Target, a DUF4180 domain-containing protein from Sphingopyxis: MTPSHSYHLMDTDGPILAREGDTNDFLSAAWENSATWLAVPRERLAADFFHLPTGLLGAVAQKFQNYNVGLAILGDIEGEKAASKAFRDFVYETNQRRALWFVANETAFREKLDAQN

Starting antibody Fv: VH: EVQLQESGPSLVKPSQTLSLTCSVTGDSVTSKLRSWIRKFPGNKLEYMGYIDKNGSTGYHPSLKSRISITRDTSKNQYYLQLNSVTTEDTATYYCASRVGDVWGAGTTVTVSS VL: DIVLTQSPATLSVTPGDSVSLSCRASQSVSHNFHWYQQKSHESPRLLIKYVSYLESGIPSRFSGSGSGTDFTLSINSVETEDFGMYFCQQRDLFKVTFGGGTKLEIK

Here is the predicted structure of the unmutated complex.
Amino acid sequence: MTPSHSYHLMDTDGPILAREGDTNDFLSAAWENSATWLAVPRERLAADFFHLPTGLLGAVAQKFQNYNVGLAILGDIEGEKAASKAFRDFVYETNQRRALWFVANETAFREKLDAQN
Amino acid sequence: EVQLQESGPSLVKPSQTLSLTCSVTGDSVTSKLRSWIRKFPGNKLEYMGYIDKNGSTGYHPSLKSRISITRDTSKNQYYLQLNSVTTEDTATYYCASRVGDVWGAGTTVTVSS
Amino acid sequence: DIVLTQSPATLSVTPGDSVSLSCRASQSVSHNFHWYQQKSHESPRLLIKYVSYLESGIPSRFSGSGSGTDFTLSINSVETEDFGMYFCQQRDLFKVTFGGGTKLEIK
């Protein structure tokens, strides 16, 4: 019997998620650690991920949803939020749901995960 | 420090079931995906399969009809059963954390009449 | 199924030489590609993860590179402790395969 949720925190150093095809490597990390959530430091994500018109974020989020793995992006995104109202609104809305979160750090992530259980 | 140690018979007859135990110390058997990997004479490695923290398993397609991986959390152990062995199953068997991040010492099993 | 072909099968060198070991995949694989070392009478150990990231405690003389179908493990100035078997591994979500190995031996 596991806790309500388990998660795996990705190392800050490692291959960058730059294209939709890179998503499988991240899902594999969740699988290897038997995690229902994957916490990904923003340093592991290409700049295009945060630029909504590229479609990269949407494609990644959809694949995580298809495998029933929650995705948390850890780090400071204030610059990206300031540069795009669409992105800022998206972050606000997705953080109200239970599949994809943008949080400042692991501590904030754990608190948010615990509150949802 | 995490340690994995295989135990079981070194000799098994054809058509019998090979049964091996992996004892885990320094970590809970459920904390990570646990694997079995074997090395044939001639140094070929084969990933046999895994058991995850929830008890779900996945197996190499060529072994699927005759392999079983199980565990006992109270003993902090997990197990390999391989049915209907042939001489082609002669190998060194390793248990491993995740998909090869930490390996046990290995145990050599010979299948011979 | 993905086949990983390592070459050469055996590489005979003198300590101090620099060497490269090849692993070629039958089809394009992701960066979820790793290298293992197995010395005589020891278990394999993870050497390089994700193509080029050294596992903790691995000397900097080891490096990895490549993408797609072609991957290389390099050892700059081989030391006597480096002799043994080297295996590549790919992970494709739920499938794991290993290469056939390269034996690094003293000349």
């Amino acid at each position: 019997m596991t806790p309500s949720h388990s998660y795996h925190l990705m190392d800050t150093d490692g291959p960058i998620l730059a294209r939709e095809g890179d998503t499988n490597d991240f899902l594999s990390a969740a699988w290897e650690n038997s995690a229902t959530w994957l916490a990904v430091p923003r340093e592991r994500l290409a700049a295009d991920f945060f630029h909504l018109p590229t479609g990269l974020l949407g494609a990644v989020a959809q694949k995580f949803q298809n495998y029933n793995v929650g995705l948390a992006i850890l780090g400071d995104i204030e610059g990206e939020k300031a540069a795009s109202k669409a992105f800022r609104d998206f972050v606000y809305e997705t953080n109200q749901r239970r599949a994809l979160w943008f949080v400042a750090n692991e501590t904030a992530f754990r608190e948010k995960l615990d509150a949802q259980n | 420090e995490v340690q994995l140690q295989e135990s079981g018979p070194s000799l098994v007859k054809p058509s019998q079931t090979l049964s091996l135990t992996c004892s885990v110390t320094g970590d809970s058997v459920t904390s990570k995906l646990r694997s079995w990997i074997r090395k044939f004479p001639g140094n070929k490695l084969e990933y046999m399969g895994y058991i995850d923290k929830n008890g779900s398993t996945g197996y190499h397609p060529s072994l699927k009809s005759r392999i079983s991986i199980t565990r006992d959390t109270s003993k902090n152990q997990y197990y390999l059963q391989l049915n209907s062995v042939t001489t082609e199953d002669t190998a060194t068997y390793y248990c491993a954390s995740r998909v090869g991040d930490v390996w046990g010492a290995g145990t050599t099993v010979t299948v011979s009449s | 199924d993905i086949v990983l072909t390592q070459s050469p099968a055996t590489l005979s060198v003198t300590p101090g030489d620099s060497v490269s070991l090849s692993c070629r995949a039958s089809q394009s694989v992701s960066h979820n590609f790793h290298w293992y070392q197995q010395k005589s009478h020891e278990s394999p150990r993870l050497l390089i993860k994700y193509v080029s990231y050294l596992e903790s405690g691995i000397p900097s003389r080891f490096s990895g590179s490549g993408s797609g179908t072609d991957f290389t493990l390099s050892i700059n100035s081989v030391e006597t402790e480096d002799f043994g078997m080297y295996f590549c591994q790919q992970r494709d979500l739920f499938k794991v395969t290993f290469g056939g190995g390269t034996k690094l031996e003293i000349k």

All structures and effects on binding reported here come from computation, not from experiment.

## Step 1: L:F33L

The substitution L:F33L is computed to be favorable, and the variant becomes the parent for the next step. (H: and L: mark the heavy and light chains, each numbered sequentially; target residues have no prefix.) Neither side chain at this CDR-L1 position makes steady contact with the target, so the effect is probably indirect. Hydrogen bonds appear from H:K53 to the N33 backbone, from L:S30 to D22, and from the L:R91 backbone to S28. A like-charge approach between H:D101 and E32 disappears, as do the L:K49–D11 salt bridge and a backbone hydrogen bond between H:L33 and E32.

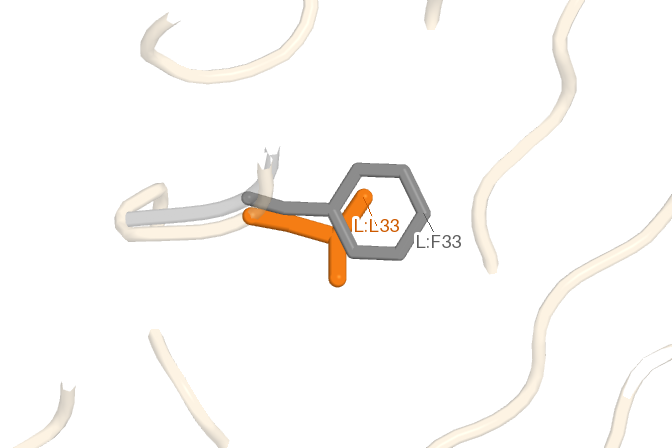
L:F33L, with the old side chain gray and the new one orange; target residues, blue in other close-ups, are too distant to appear. The close-ups each come from a single predicted structure, whose polar contacts are dashed; the text goes by what most predictions agree on, which may be fewer bonds.

## Step 2: H:D52N and L:F94G

With H:D52N and L:F94G, predicted affinity rises, and both are kept. In CDR-H2, the aspartate only grazes S34, whereas asparagine rests against it and hydrogen bonds to both S34 and the W31 backbone, plausibly because the amide supplies a donor that the carboxylate lacks. In CDR-L3, glycine gives up the phenylalanine's packing against W31 and Y67. The two contributions cannot be separated here.

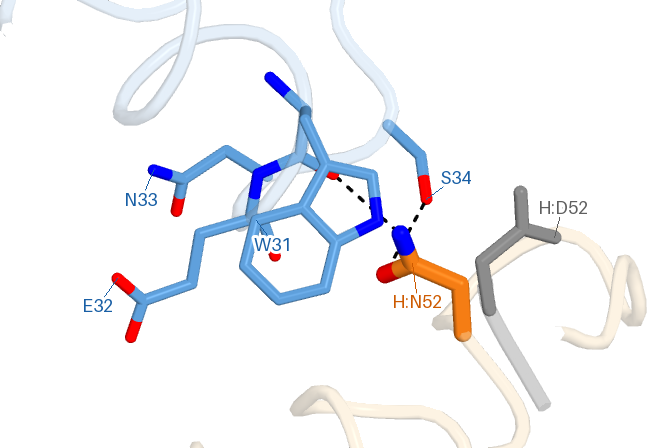
H:D52N beside target residues W31, E32, N33 and S34.

## Step 3: L:Y53I and L:L93I

Combining L:Y53I with L:L93I gives a much poorer predicted binder, and the parent stands. The CDR-L2 tyrosine lies against G14 and P15 in a target loop, a contact that the shorter isoleucine does not maintain. L:I93 preserves the leucine's contacts, making the missing ring the likelier cause, although H:N52 also loses its bond to W31.

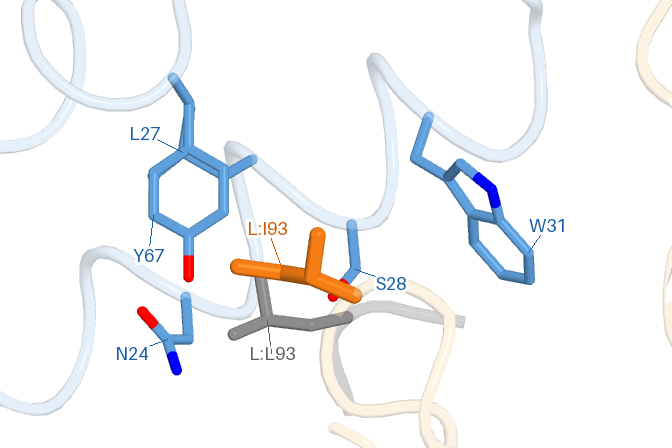
L:L93I among target residues N24, L27, S28, W31 and Y67.

## Step 4: L:N32V

L:N32V underperforms severely in silico and is dropped. The parent's CDR-L1 asparagine only brushes D25 and S28, and the variant cannot be reliably placed on the target. The contacts do not explain so large a loss.

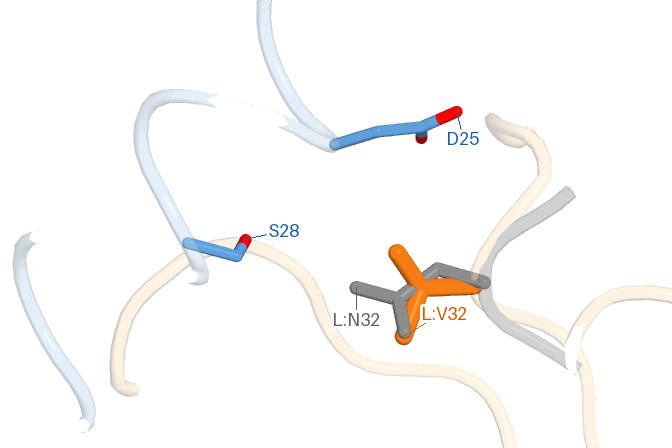
L:N32V near target residues D25 and S28.

## Step 5: H:N52H and H:K53M

The variant carrying H:N52H and H:K53M is predicted to bind worse and is not retained. Histidine keeps the bond to the W31 backbone, and both new residues lie against S34, but neither hydrogen bonds to it as its predecessor does. Packing seems an inadequate replacement for polar contacts with this serine.

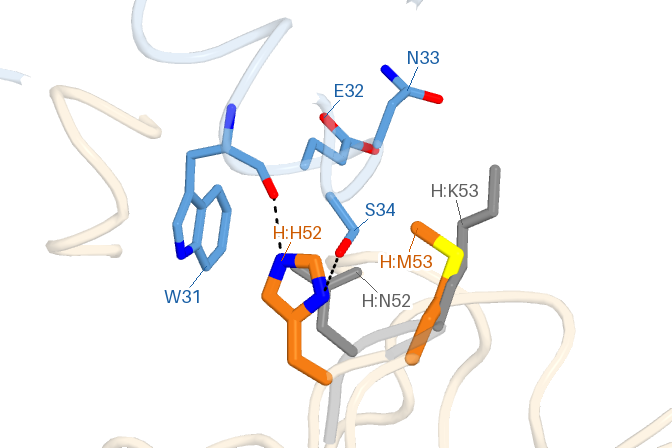
H:N52H and H:K53M with target residues W31 through S34.

## Step 6: L:N32S, L:Y53R and L:L93F

Predicted affinity falls sharply with L:N32S, L:Y53R and L:L93F, so none is kept. L:S32 remains marginal to the interface, and L:F93 reproduces the leucine's contacts. The clearest change is that L:R53 only skims the loop where tyrosine rests on G14 and P15. This may contribute, though the other substitutions cannot be excluded.

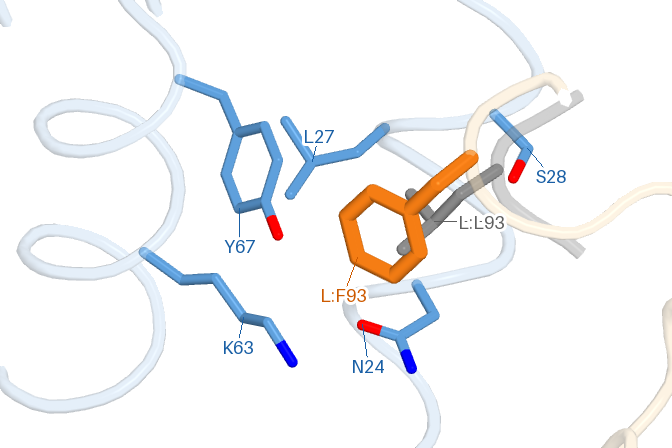
L:L93F with target residues N24, L27, S28, K63 and Y67.

## Step 7: L:D92S and L:L93G

Together, L:D92S and L:L93G are computed to be strongly unfavorable, leaving the parent unchanged. Serine loses the aspartate's hydrogen bond to N24. Glycine keeps the backbone bond to S28 but has no side chain to fit against N24, L27 and Y67. CDR-L3 thus gives up both polar and hydrophobic contacts, which probably accounts for the decline.

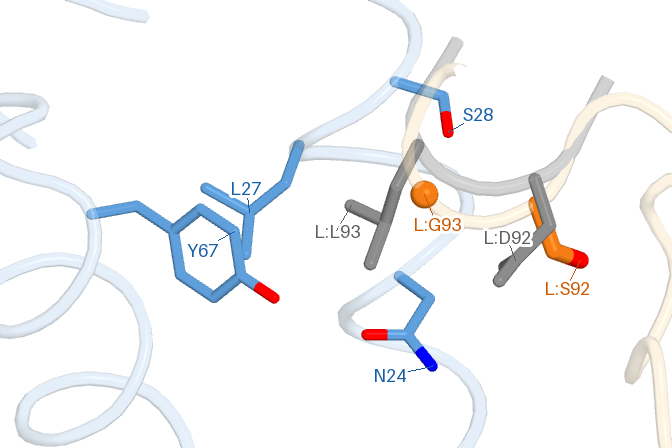
L:D92S and L:L93G opposite target residues N24, L27, S28 and Y67.

## Step 8: L:R91Q and L:L93A

The pair L:R91Q and L:L93A is predicted to bind far worse and is discarded. Glutamine replaces the arginine's salt bridge to E32 with a hydrogen bond, while alanine reaches Y67 but no longer N24 or L27. The H:N52–W31 and L:D92–N24 hydrogen bonds also vanish. New contacts, including L:Q91 against W31 and an L:K49–E32 salt bridge, apparently fail to compensate.

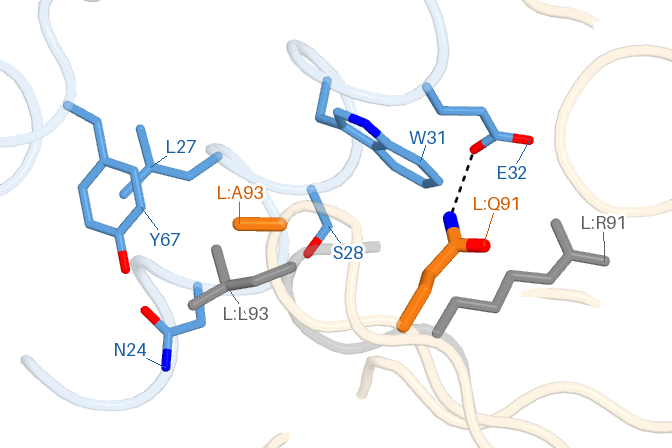
L:R91Q and L:L93A with target residues N24, L27, S28, W31, E32 and Y67.

## Step 9: L:V29I

L:V29I yields a poorer predicted binder and is set aside. Both side chains make only glancing contact with D25, and the L:R91 backbone gains a bond to S28. Nothing in these contacts accounts for the result.

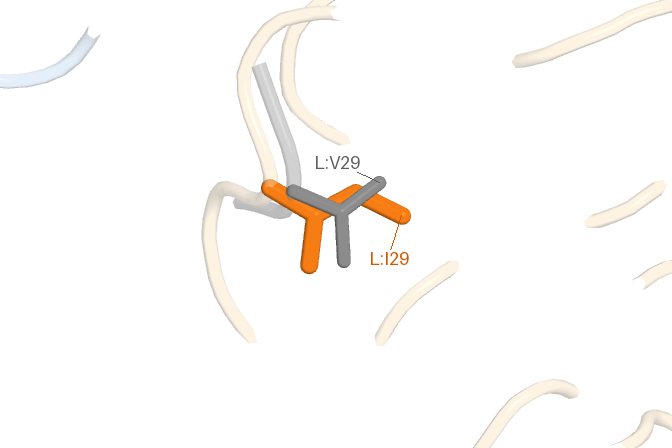
L:V29I, with no target residue near enough to be shown.

## Step 10: H:K53L, L:Y50F and L:G94E

H:K53L, L:Y50F and L:G94E jointly underperform the parent in silico and are not carried forward. H:L53 retains contact with N33 and S34, and L:F50 with P15. Glutamate, however, presses against W31 where glycine scarcely reaches it, and L:L93 loses contact with N24. A carboxylate beside the indole may be costly, but that effect is not isolated.

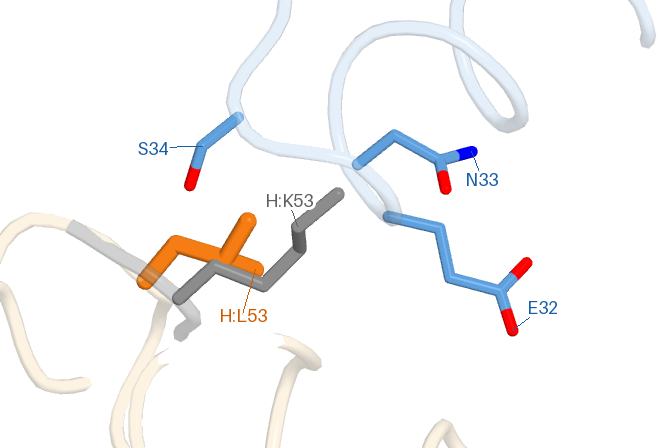
H:K53L beside target residues E32, N33 and S34.

## Step 11: L:G94N

With L:G94N alone, predicted affinity falls, so glycine stays. Asparagine adds packing against W31, and the L:R91 backbone bonds to S28, yet there is no net benefit. Because this side chain is neutral, the position appears sensitive to more than charge.

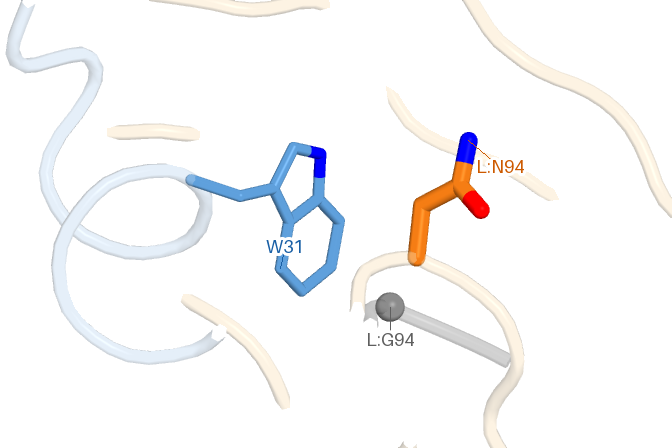
L:G94N next to target residue W31.

## Step 12: L:G94I

L:G94I is computed to be highly unfavorable and is rejected. Isoleucine also meets W31, offering a hydrophobic surface that might ordinarily suit a tryptophan. Since polar and nonpolar replacements both fare worse, glycine may provide room or a backbone conformation that CDR-L3 needs, consistent with the removal of phenylalanine in step 2.

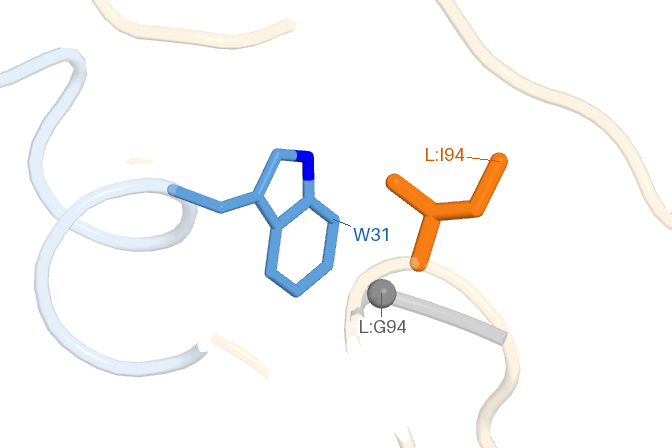
L:G94I next to target residue W31.

## Step 13: H:L33F and L:D92K

Introducing H:L33F and L:D92K produces a far poorer predicted binder, and neither is adopted. In CDR-H1, phenylalanine contacts W31 and E32 as leucine does. Lysine touches N24 without the aspartate's hydrogen bond. H:Y50 and H:N52 both lose hydrogen bonds to W31, perhaps because the added ring disturbs the fit around it. Either substitution could be responsible.

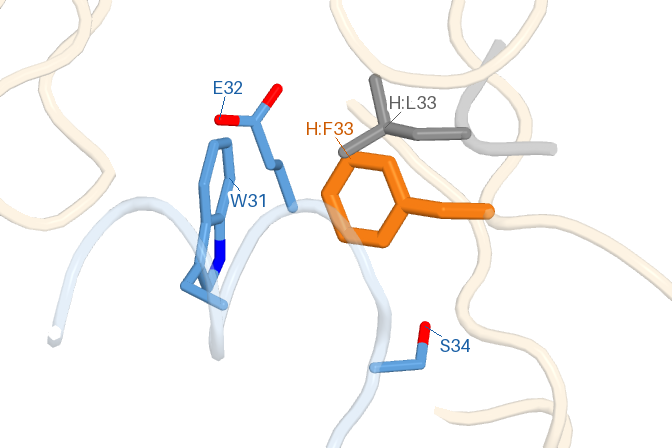
H:L33F with target residues W31, E32 and S34.

## Step 14: H:Y50N and L:Y53S

H:Y50N with L:Y53S is predicted to bind much worse, and the parent is retained. H:N50 still touches W31 but lacks the tyrosine's hydrogen bond, and L:S53 loses hold of G14 and P15. The latter change echoes steps 3 and 6 and suggests that this loop favors a flat aromatic partner.

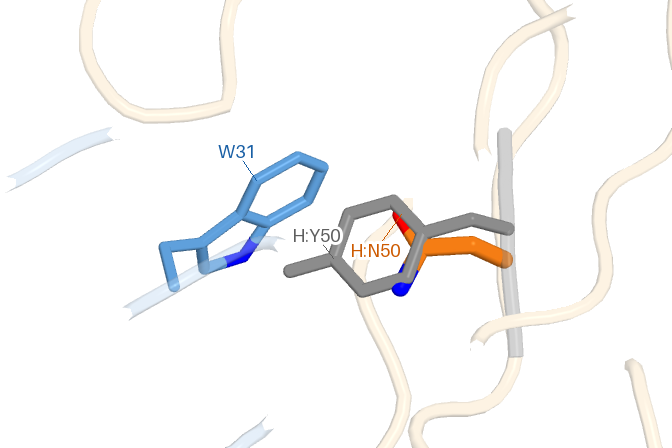
H:Y50N beside target residue W31.

## Step 15: H:N52D and L:D92T

Predicted affinity falls steeply with H:N52D and L:D92T, and both are dropped. No dependable model of the complex emerges, so the new contacts are unknown. In the parent, H:N52 hydrogen bonds to W31 and S34, and L:D92 to N24; disrupting these bonds is a plausible cause.

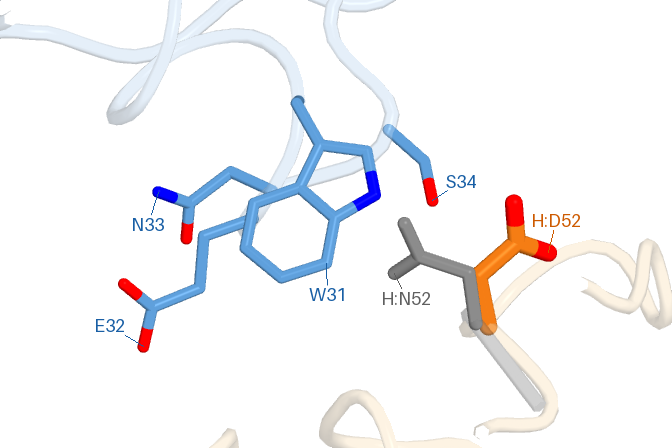
H:N52D, superimposed on the parent's pose, with target residues W31 through S34.

## Step 16: H:Y50V, H:R98K and L:Y50P

The combination of H:Y50V, H:R98K and L:Y50P outperforms the parent in silico and replaces it. Valine contacts W31 without the tyrosine's hydrogen bond, and proline maintains contact with P15. In CDR-H3, lysine hydrogen bonds to N33 in place of the arginine's salt bridge to E32, which now pairs with the framework residue L:K49. L:V96 gains contact with W31, while H:N52 loses its bond there. The gain may reflect this rearrangement around W31 and E32, but cannot be assigned to one substitution.

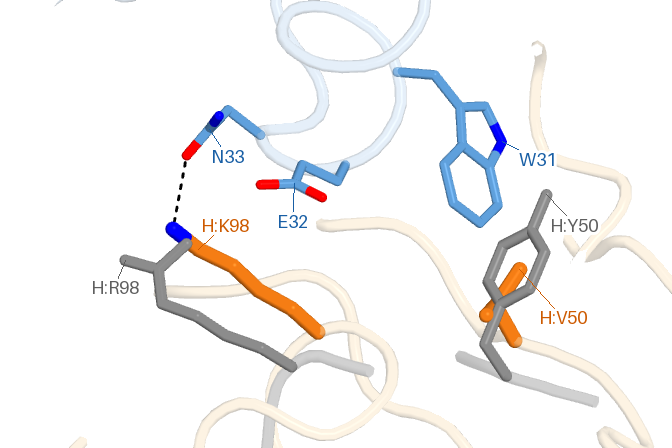
H:Y50V and H:R98K with target residues W31, E32 and N33.

## Step 17: H:V99L and L:Y53R

H:V99L and L:Y53R together are computed to be very unfavorable and are not kept. Leucine contacts W31 as valine does. Arginine forms a salt bridge with D11 but abandons the tyrosine's packing along D13, G14 and P15. Both CDR-H2 hydrogen bonds to S34 and the L:V96–W31 contact also disappear, losses that seem to outweigh the new charge pair.

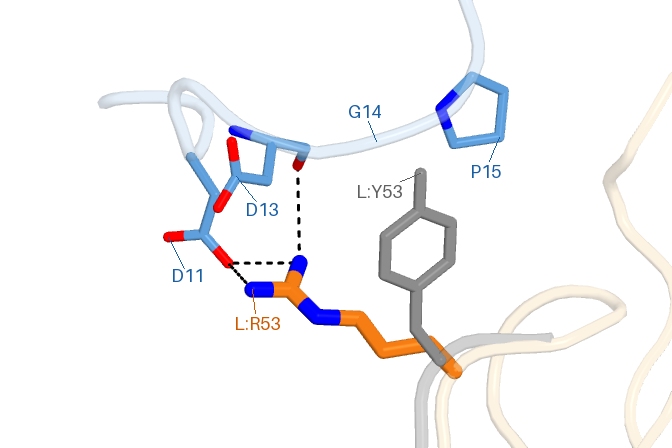
L:Y53R with target residues D11, D13, G14 and P15.

## Final design and target preferences

The best design comes from step 16 and is predicted to bind far better than the starting Fv. It carries H:Y50V, H:D52N, H:R98K, L:F33L, L:Y50P and L:F94G.

Final sequence: VH: EVQLQESGPSLVKPSQTLSLTCSVTGDSVTSKLRSWIRKFPGNKLEYMGVINKNGSTGYHPSLKSRISITRDTSKNQYYLQLNSVTTEDTATYYCASKVGDVWGAGTTVTVSS VL: DIVLTQSPATLSVTPGDSVSLSCRASQSVSHNLHWYQQKSHESPRLLIKPVSYLESGIPSRFSGSGSGTDFTLSINSVETEDFGMYFCQQRDLGKVTFGGGTKLEIK

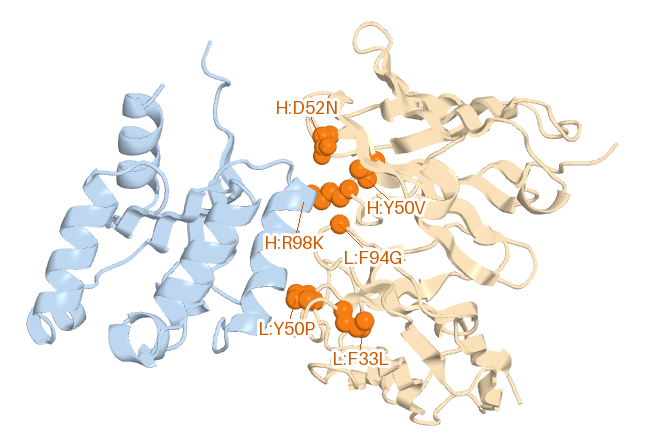
The final complex, with the target pale blue, the binder pale orange and side chains that differ from the start as orange spheres.

The predictions favor a binder that surrounds W31 with aliphatic side chains (H:L33, H:V50, H:V99 and L:V96) and meets neighboring E32 with positive charges (L:R91 and L:K49). On the flanks, they favor leucine at L:93 against N24, L27 and Y67, and tyrosine at L:53 along the D13–P15 loop. Polar residues complete the interface: H:N52 and H:K53 bond to S34, H:K98 to N33, L:D92 to N24, and L:S30 to D22 and D25. Most of these preferences rest on modelled contacts or combined substitutions.

Single substitutions give more direct support for glycine at L:94 and for L:V29, L:N32 and L:L33, although these residues make little or no contact. The predictions argue against adding a side chain at L:94, shortening L:L93, replacing the L:Y53 ring even for a salt bridge, or trading the hydrogen bonds to S34 and N24 for packing alone.